# Nanobody swaps against an HPt domain-containing protein

The target was an HPt domain-containing protein from Wenzhouxiangellaceae.

Target sequence: MTKPLLCPSQLAEIRALEKVRPGFPEQMLALFGEAARESLDGCFGAWLSEDGPQLQSFAHRLKGTAASFGALELRQKAERLEIDAGRETPIERQRLTDIEQTIEATRQAYADWLSRT

Starting nanobody, numbered sequentially like the target: QVQLVESGGGLVQPGGSLRLSCAASGFTLDDVIMAWFRQAPGKEREGVSWLDLKDGETTYVDSVKDRFTISRHNANNTVYLQMNMLKPEDTAIYYCAAYAFRRSPDGFYFEVYWGQGTQVTVSS

Modelled complex:
């Protein structure tokens, strides 16, 4: 059974808060998009500069954003990137483009989930 | 580190009252939603009441509306659930939960914290 892109229990927590904060699920999607893009751009910049500590810092931010939105696959990839950035191991550009693709898939899955209520 | 500690549970007769307390520590309380959940034997945990600490808005599920009141104590970080006109079907473990939002230079965070629960039993 393949691991879902989004954690169902985290999605349920986000939906439940609409009772006290109207539009909260939509606000969370917008926040995810903004925060994930900012962290990814930082990752690319740090990678181009061969700045391992900075890459680790942006990967850490991305991991936190993913955790907050229940983005299971993205969280795992960001955590792996964070670990590898701390090791002086060469990191291929494809690691970052794969993360970019995972962010977009995650955003789309969230948007699809919102439309099904 | 965030901690939520529930208290005030116990055994009560139908029609009776209890007040549950949730002592919260370890986070800033300016963008937090506090909630009470309950789990009856063999059932899934369900939400009961919510209090948005930012603006004071409260929400209740229909089954407890007009019987339960969620509130906060201004002098300390304690949230209450006043439960009146208790029924046998209110028997459950009651959990305090906190939905916390934090923006910082190292990222955006949305986290949910849970207490360990307190037993409420309504029985003759």
């Amino acid at each position: 059974m393949t691991k879902p892109l989004l954690c169902p229990s985290q999605l349920a927590e986000i939906r439940a808060l609409e009772k006290v904060r109207p539009g909260f699920p939509e606000q969370m999607l917008a926040l995810f998009g903004e925060a994930a893009r900012e962290s990814l751009d930082g990752c690319f910049g740090a990678w181009l500069s061969e700045d391992g500590p900075q890459l680790q810092s942006f990967a850490h931010r991305l991991k936190g954003t993913a955790a907050s939105f229940g983005a299971l696959e993205l969280r795992q990839k960001a955590e792996r990137l964070e670990i590898d950035a701390g090791r002086e191991t060469p990191i291929e550009r494809q690691r970052l483009t794969d993360i970019e693709q995972t962010i977009e898939a995650t955003r789309q899955a969230y948007a699809d989930w919102l439309s099904r209520t | 580190q965030v901690q939520l500690v529930e208290s005030g549970g116990g055994l009560v007769q139908p029609g009776g009252s209890l007040r549950l307390s949730c002592a919260a520590s370890g986070f800033t309380l300016d963008d937090v939603i506090m909630a009470w959940f309950r789990q009856a034997p063999g059932k899934e945990r369900e939400g009961v009441s919510w209090l948005d600490l930012k603006d004071g808005e409260t929400t209740y599920v229909d089954s407890v509306k007009d019987r339960f009141t969620i509130s906060r104590h201004n002098a300390n970080n304690t949230v209450y659930l006043q439960m009146n006109m208790l029924k046998p079907e209110d028997t459950a473990i009651y959990y305090c939960a906190a939905y916390a939002f934090r923006r910082s230079p190292d990222g955006f965070y949305f986290e949910v914290y849970w207490g360990q629960g307190t037993q409420v039993t309504v029985s003759s």

Every structure and binding outcome described here was predicted by computation, not measured.

## The CDR3 aromatics and their neighbours

The first candidate, Tyr99Lys + Tyr109Thr, reduced predicted binding relative to the starting design, which stayed the reference. In the binder's CDR3, Tyr99 had hydrogen-bonded to target Glu13 and rested against target Leu17, while Tyr109 lay over target Gly64. The candidate could not be placed reliably, so its contacts were unknown. Lysine might have complemented the glutamate, but neither replacement offered a ring's broad surface.

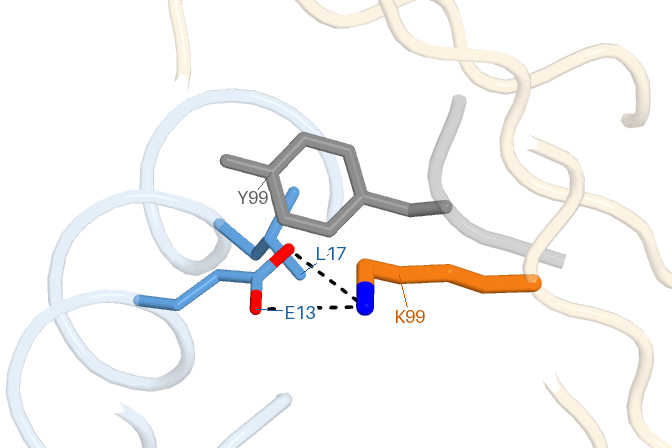
Tyr99Lys beside target Glu13 and Leu17, with the old side chain gray, the new one orange and target residues blue. Dashes in these pictures mark polar contacts in a single prediction; some don't hold up in repeat predictions, and the text doesn't count them.

With Ile33Met + Phe110Ser, predicted binding was sharply reduced. Ile33 in CDR1 had met target Leu17, Val20 and Arg21. Phe110 in CDR3 had covered target Leu17, Phe24 and Met28, and its backbone hydrogen-bonded to target Ser68. No dependable complex emerged. A small polar serine probably left that hydrophobic patch uncovered, although the methionine may have contributed.

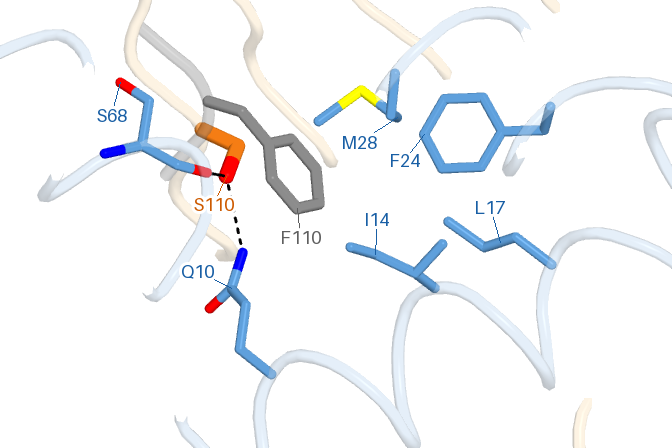
Phe110Ser with target Gln10, Ile14, Leu17, Phe24, Met28 and Ser68.

Tyr99Gly + Tyr109Arg also greatly reduced predicted binding. Glycine removed the side chain that had reached target Glu13 and Leu17, and arginine replaced the ring over target Gly64 with a flexible, charged chain. The binding geometry was uncertain, and the two effects could not be separated.

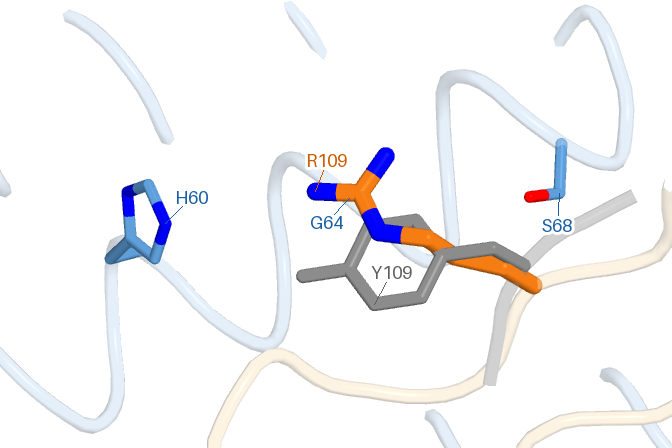
Tyr109Arg near target His60, Gly64 and Ser68.

Predicted binding was reduced by Phe101Tyr + Pro105Leu + Phe110Leu, again without a trustworthy structure. The swaps added a hydroxyl to the ring touching target Phe24, removed a rigid proline whose backbone bonded to target Arg61, and shrank binder residue 110. Leucine's hydrophobicity may not have been enough to replace phenylalanine there.

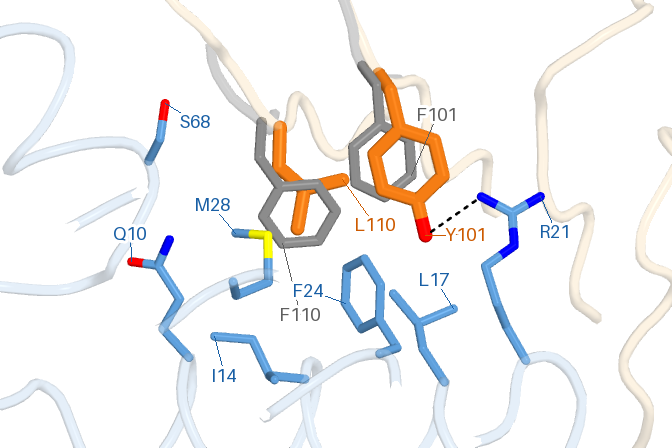
Phe110Leu and Phe101Tyr among target residues including Leu17, Phe24, Met28 and Ser68.

## The acidic pair at target Arg21

Asp31Ser + Asp52Val reduced predicted binding. These aspartates, in CDR1 and CDR2, had both formed salt bridges with Arg21 in a target loop. The new arrangement was unresolved, but neutral side chains could not have supplied the same charge pairing.

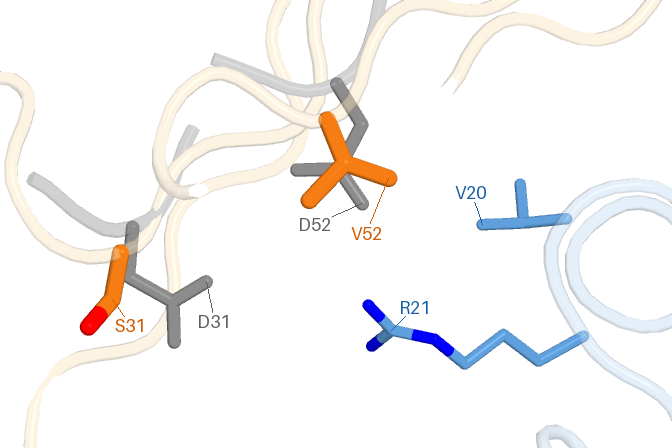
Asp52Val and Asp31Ser beside target Val20 and Arg21.

## CDR3 along the target helices

For Tyr99Gly + Pro105Arg + Tyr109Arg, predicted binding was reduced. The setback was milder than for the same candidate without Pro105Arg, the swap at the backbone contact with target Arg61. Neither gave a reliable complex, so contacts could not explain the difference.

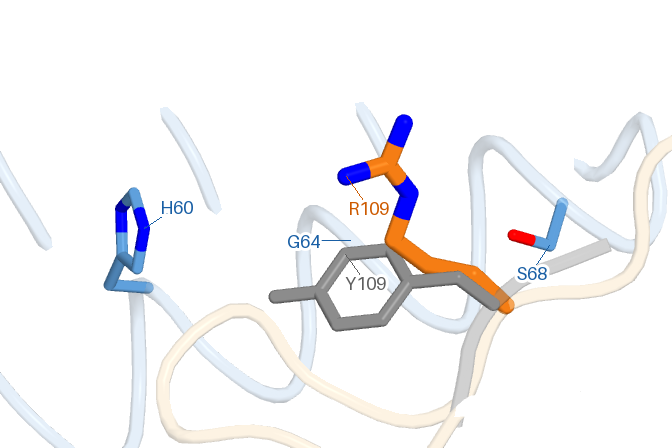
Tyr109Arg alongside target His60, Gly64 and Ser68.

Tyr99Met + Phe101Tyr likewise reduced predicted binding and left the docking uncertain. Methionine lacked tyrosine's ring and its hydroxyl for target Glu13, while the new hydroxyl at binder position 101 may have suited the nonpolar surroundings of target Phe24 poorly.

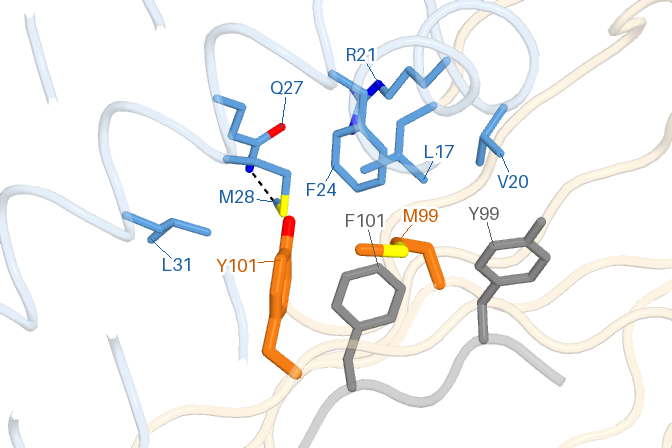
Phe101Tyr and Tyr99Met with target residues including Leu17, Phe24, Met28 and Leu31.

Glu57Ala + Phe108Leu improved predicted binding and became the reference. In CDR2, Glu57 had lacked a lasting contact, and alanine only grazed target Val20. In CDR3, Phe108 had met target Met28, Leu31 and Phe69, whereas leucine sat against target Leu31 and Glu34.

The nanobody settled differently: its Ile33 reached target Phe24 and its Phe101 reached target Gln27, while its Pro105 lost target Arg61 and its Phe110 lost target Leu17. The smaller leucine may have allowed this reseating, but neither swap was tested alone.

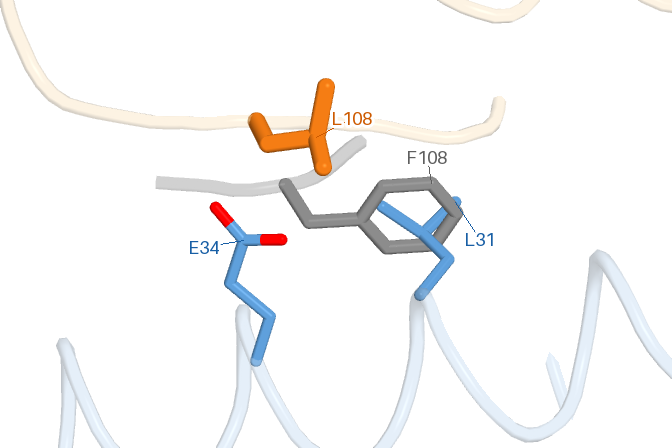
Phe108Leu beside target Leu31 and Glu34, with the old binder superimposed on the new pose.

## Contacts across the three CDRs

Predicted binding was heavily reduced with Asp31Gln + Leu51Ala + Gly107Pro. Binder Asp31 had paired with target Arg21 and hydrogen-bonded to target Gln27, but glutamine only brushed the arginine. In CDR2, Ala51 lost leucine's faint contact with target Val20. In CDR3, Pro107 pressed against target Glu38, which glycine had only skimmed.

Binder Thr59, Arg103 and Asp106 also lost their links to target Lys19, Glu34 and Arg61, respectively. The missing charge and a stiffer CDR3 were both plausible causes.

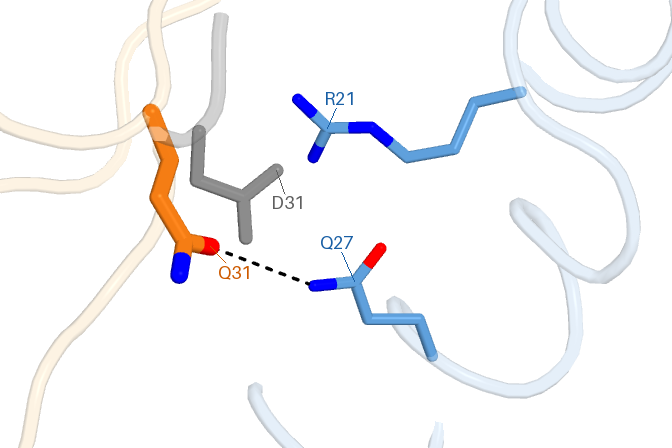
Asp31Gln with target Arg21 and Gln27.

Lys54Gln + Phe110Asn greatly reduced predicted binding and yielded no credible placement. Lys54 in CDR2 had been marginal to target Arg21, whereas binder Phe110 had covered target Phe24, Met28 and Leu31. As with serine, a polar residue at 110 seemed the likelier problem.

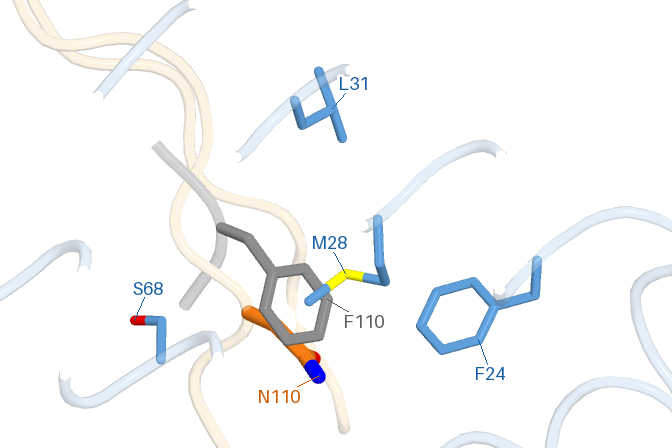
Phe110Asn facing target Phe24, Met28, Leu31 and Ser68.

Asp31Asn + Phe101Val left predicted binding essentially unchanged, so the reference was kept. Asparagine held target Arg21 through a hydrogen bond instead of a salt bridge. Valine retained target Met28 and Leu31 but gave up target Phe24 and Gln27.

Binder Leu108 traded target Glu34 for Ala35 and a backbone bond to Thr65, and the backbone bond to target Arg61 passed from binder Asp106 to Pro105. Gains and losses may have balanced.

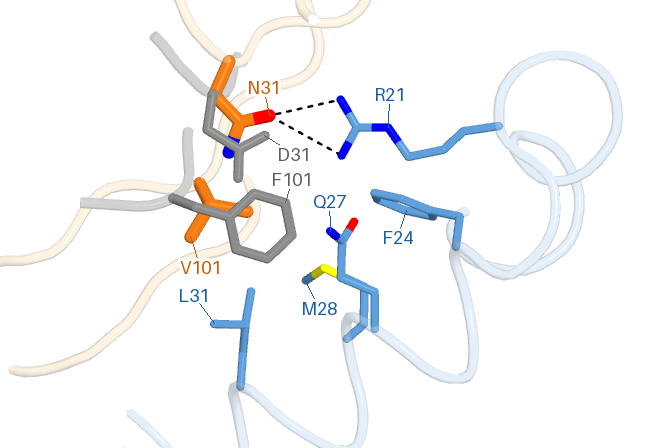
Phe101Val and Asp31Asn with target Arg21, Phe24, Gln27, Met28 and Leu31.

On its own, Asp52Tyr caused a large reduction in predicted binding. Tyrosine lay against target Arg21, but the salt bridge was gone and the nanobody moved. Binder Arg103 and Leu108 lost target Glu34, and binder Asp106 lost target Arg61. A small acid at 52 apparently helped position the whole interface, a job the bulky neutral ring did not take over.

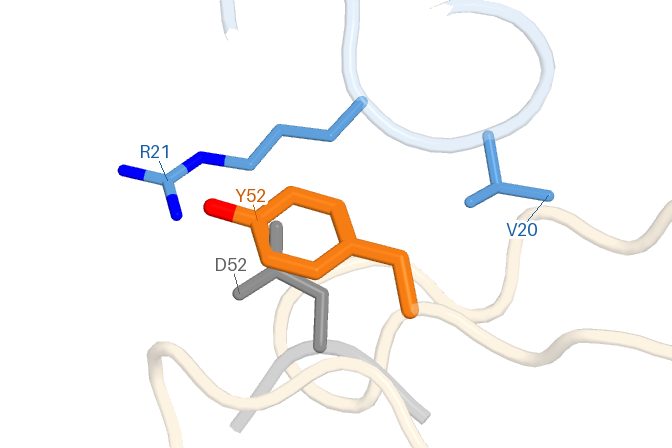
Asp52Tyr next to target Val20 and Arg21.

Leu51Val + Tyr99Gln left predicted binding much reduced. Valine lost the light touch on target Val20. Glutamine dropped tyrosine's hydrogen bond to target Glu13 and scarcely reached target Leu17.

In the displaced complex, binder Asp106 gained target His60 and binder Leu108 gained target Ala35. However, binder Asp31, Thr59 and Phe101 lost their links to target Arg21, Lys19 and Gln27, respectively. The result again suggested a role for the ring at 99.

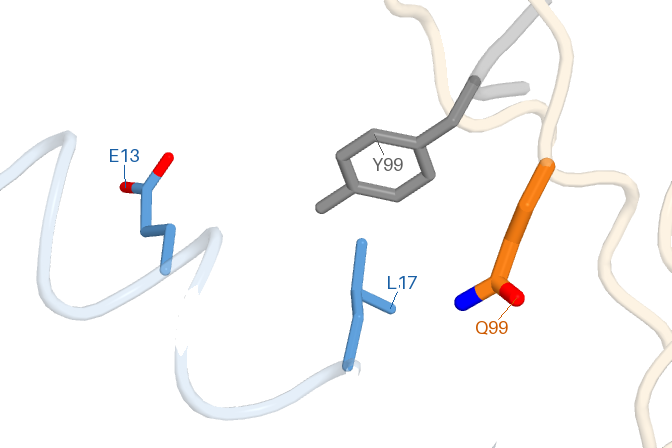
Tyr99Gln with target Glu13 and Leu17.

## CDR3 positions 101 to 112

Predicted binding was improved by Pro105Arg + Tyr109Arg, which became the reference. Binder Pro105 had by then no stable contact, and its replacement just reached target Arg61. Tyr109 had only skimmed target Leu31 and Arg61, whereas Arg109 hydrogen-bonded to target His60 and lay over target Gly64, probably helped by its long reach.

Binder Leu108 exchanged target Glu34 for Ala35 and a backbone bond to Thr65, while binder Asp106 lost its bond to target Arg61. Both arginines had fared poorly alongside Tyr99Gly, which pointed toward the glycine as the earlier problem, although the reference had also changed.

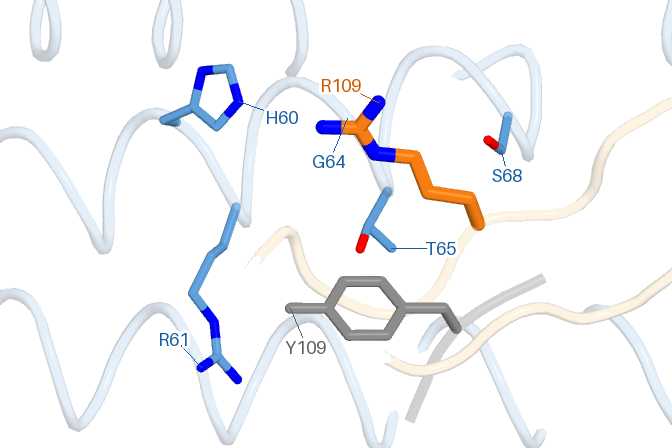
Tyr109Arg with target His60, Arg61, Gly64, Thr65 and Ser68.

Arg103Leu + Asp106Arg + Val112Thr improved predicted binding, and all three were carried forward. Binder residue 103 exchanged a salt bridge with target Glu38 for nonpolar contact with target Leu31 and Glu34. Asp106 had leaned on target His60, while arginine only grazed target Arg61 and Gly64. Threonine's hydroxyl bonded to target Glu13, where valine had made no lasting contact.

Binder Tyr99 regained close contact with target Glu13, binder Arg105 gained a backbone bond to target Arg61, and binder Leu108 reached target Phe32. Binder Phe101 withdrew from target Gln27, Met28 and Leu31. The new packing and hydrogen bonds may have outweighed the losses, but no single swap could be credited.

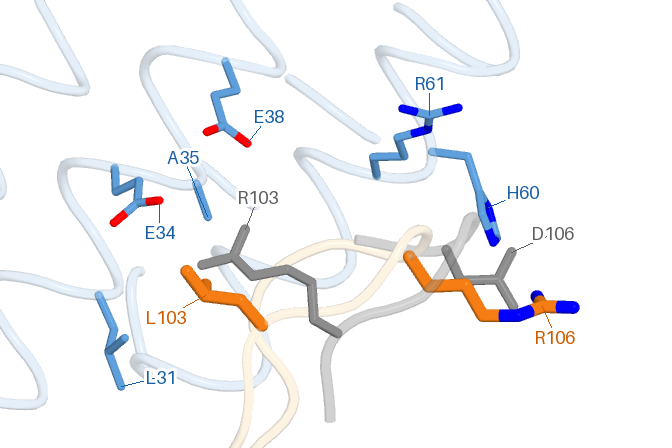
Arg103Leu and Asp106Arg with target Leu31, Glu34, Ala35, Glu38, His60 and Arg61.

With Phe101Ile alone, predicted binding was improved and the reference moved on. Phenylalanine had touched target Arg21 and Phe24. Isoleucine kept only Phe24, while binder Leu103 extended to target Ala35. The compact side chain may have let the loop sit more snugly, consistent with valine being tolerated earlier.

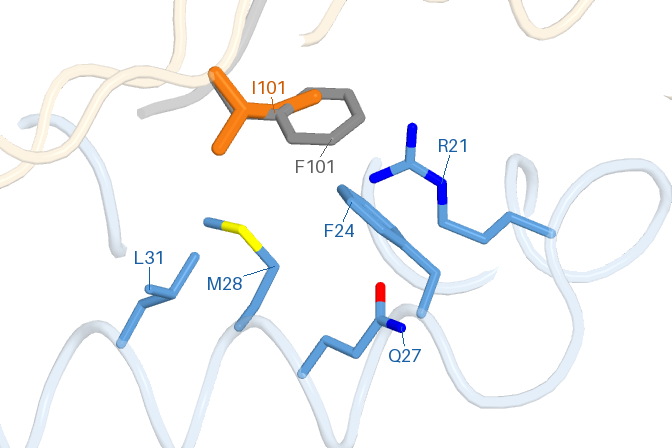
Phe101Ile with target Arg21, Phe24, Gln27, Met28 and Leu31.

## What the target wants

That candidate was the best overall, with a confidently modelled interface and predicted binding greatly improved over the start. It carried Glu57Ala + Phe101Ile + Arg103Leu + Pro105Arg + Asp106Arg + Phe108Leu + Tyr109Arg + Val112Thr.

Final sequence: QVQLVESGGGLVQPGGSLRLSCAASGFTLDDVIMAWFRQAPGKEREGVSWLDLKDGATTYVDSVKDRFTISRHNANNTVYLQMNMLKPEDTAIYYCAAYAIRLSRRGLRFETYWGQGTQVTVSS

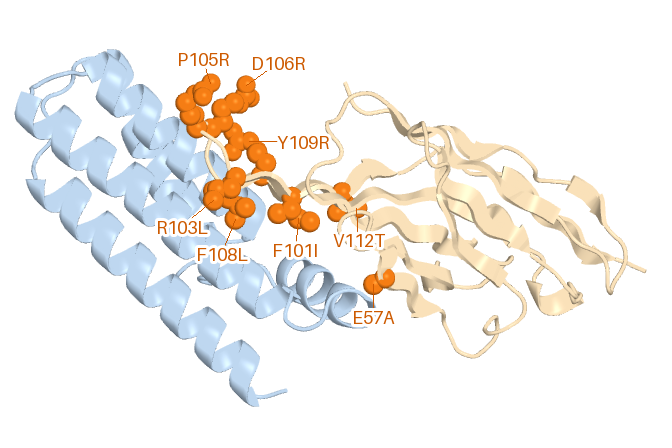
The final complex, with the target pale blue, the binder pale orange and side chains that differ from the start as orange spheres.

The predictions favored acids facing target Arg21, above all binder Asp52. Asp31 also paired with it, though asparagine was tolerated there alongside Phe101Val. Binder Ile33, Trp50 and Thr59 provided packing around target Val20, while binder Lys54 remained a like charge near Arg21.

In CDR3, they favored keeping Tyr99 against target Glu13 and Leu17, and Phe110 against target Ile14, Leu17, Phe24 and Met28. Aliphatic side chains suited binder positions 101, 103 and 108, covering target Phe24, Leu31, Phe32 and Ala35. Polar contacts came from the loop's backbone to target Arg61, Thr65 and Ser68, and from binder Thr112 to target Glu13. The arginines at binder positions 105, 106 and 109 arrived in combinations, and their side chains had no clear role in the final contacts.

The predictions argued against a bulky neutral residue at binder position 52. Less directly, since those swaps always had partners, they also argued against losing the ring at 99, adding a hydroxyl at 101, or putting anything smaller or more polar at 110.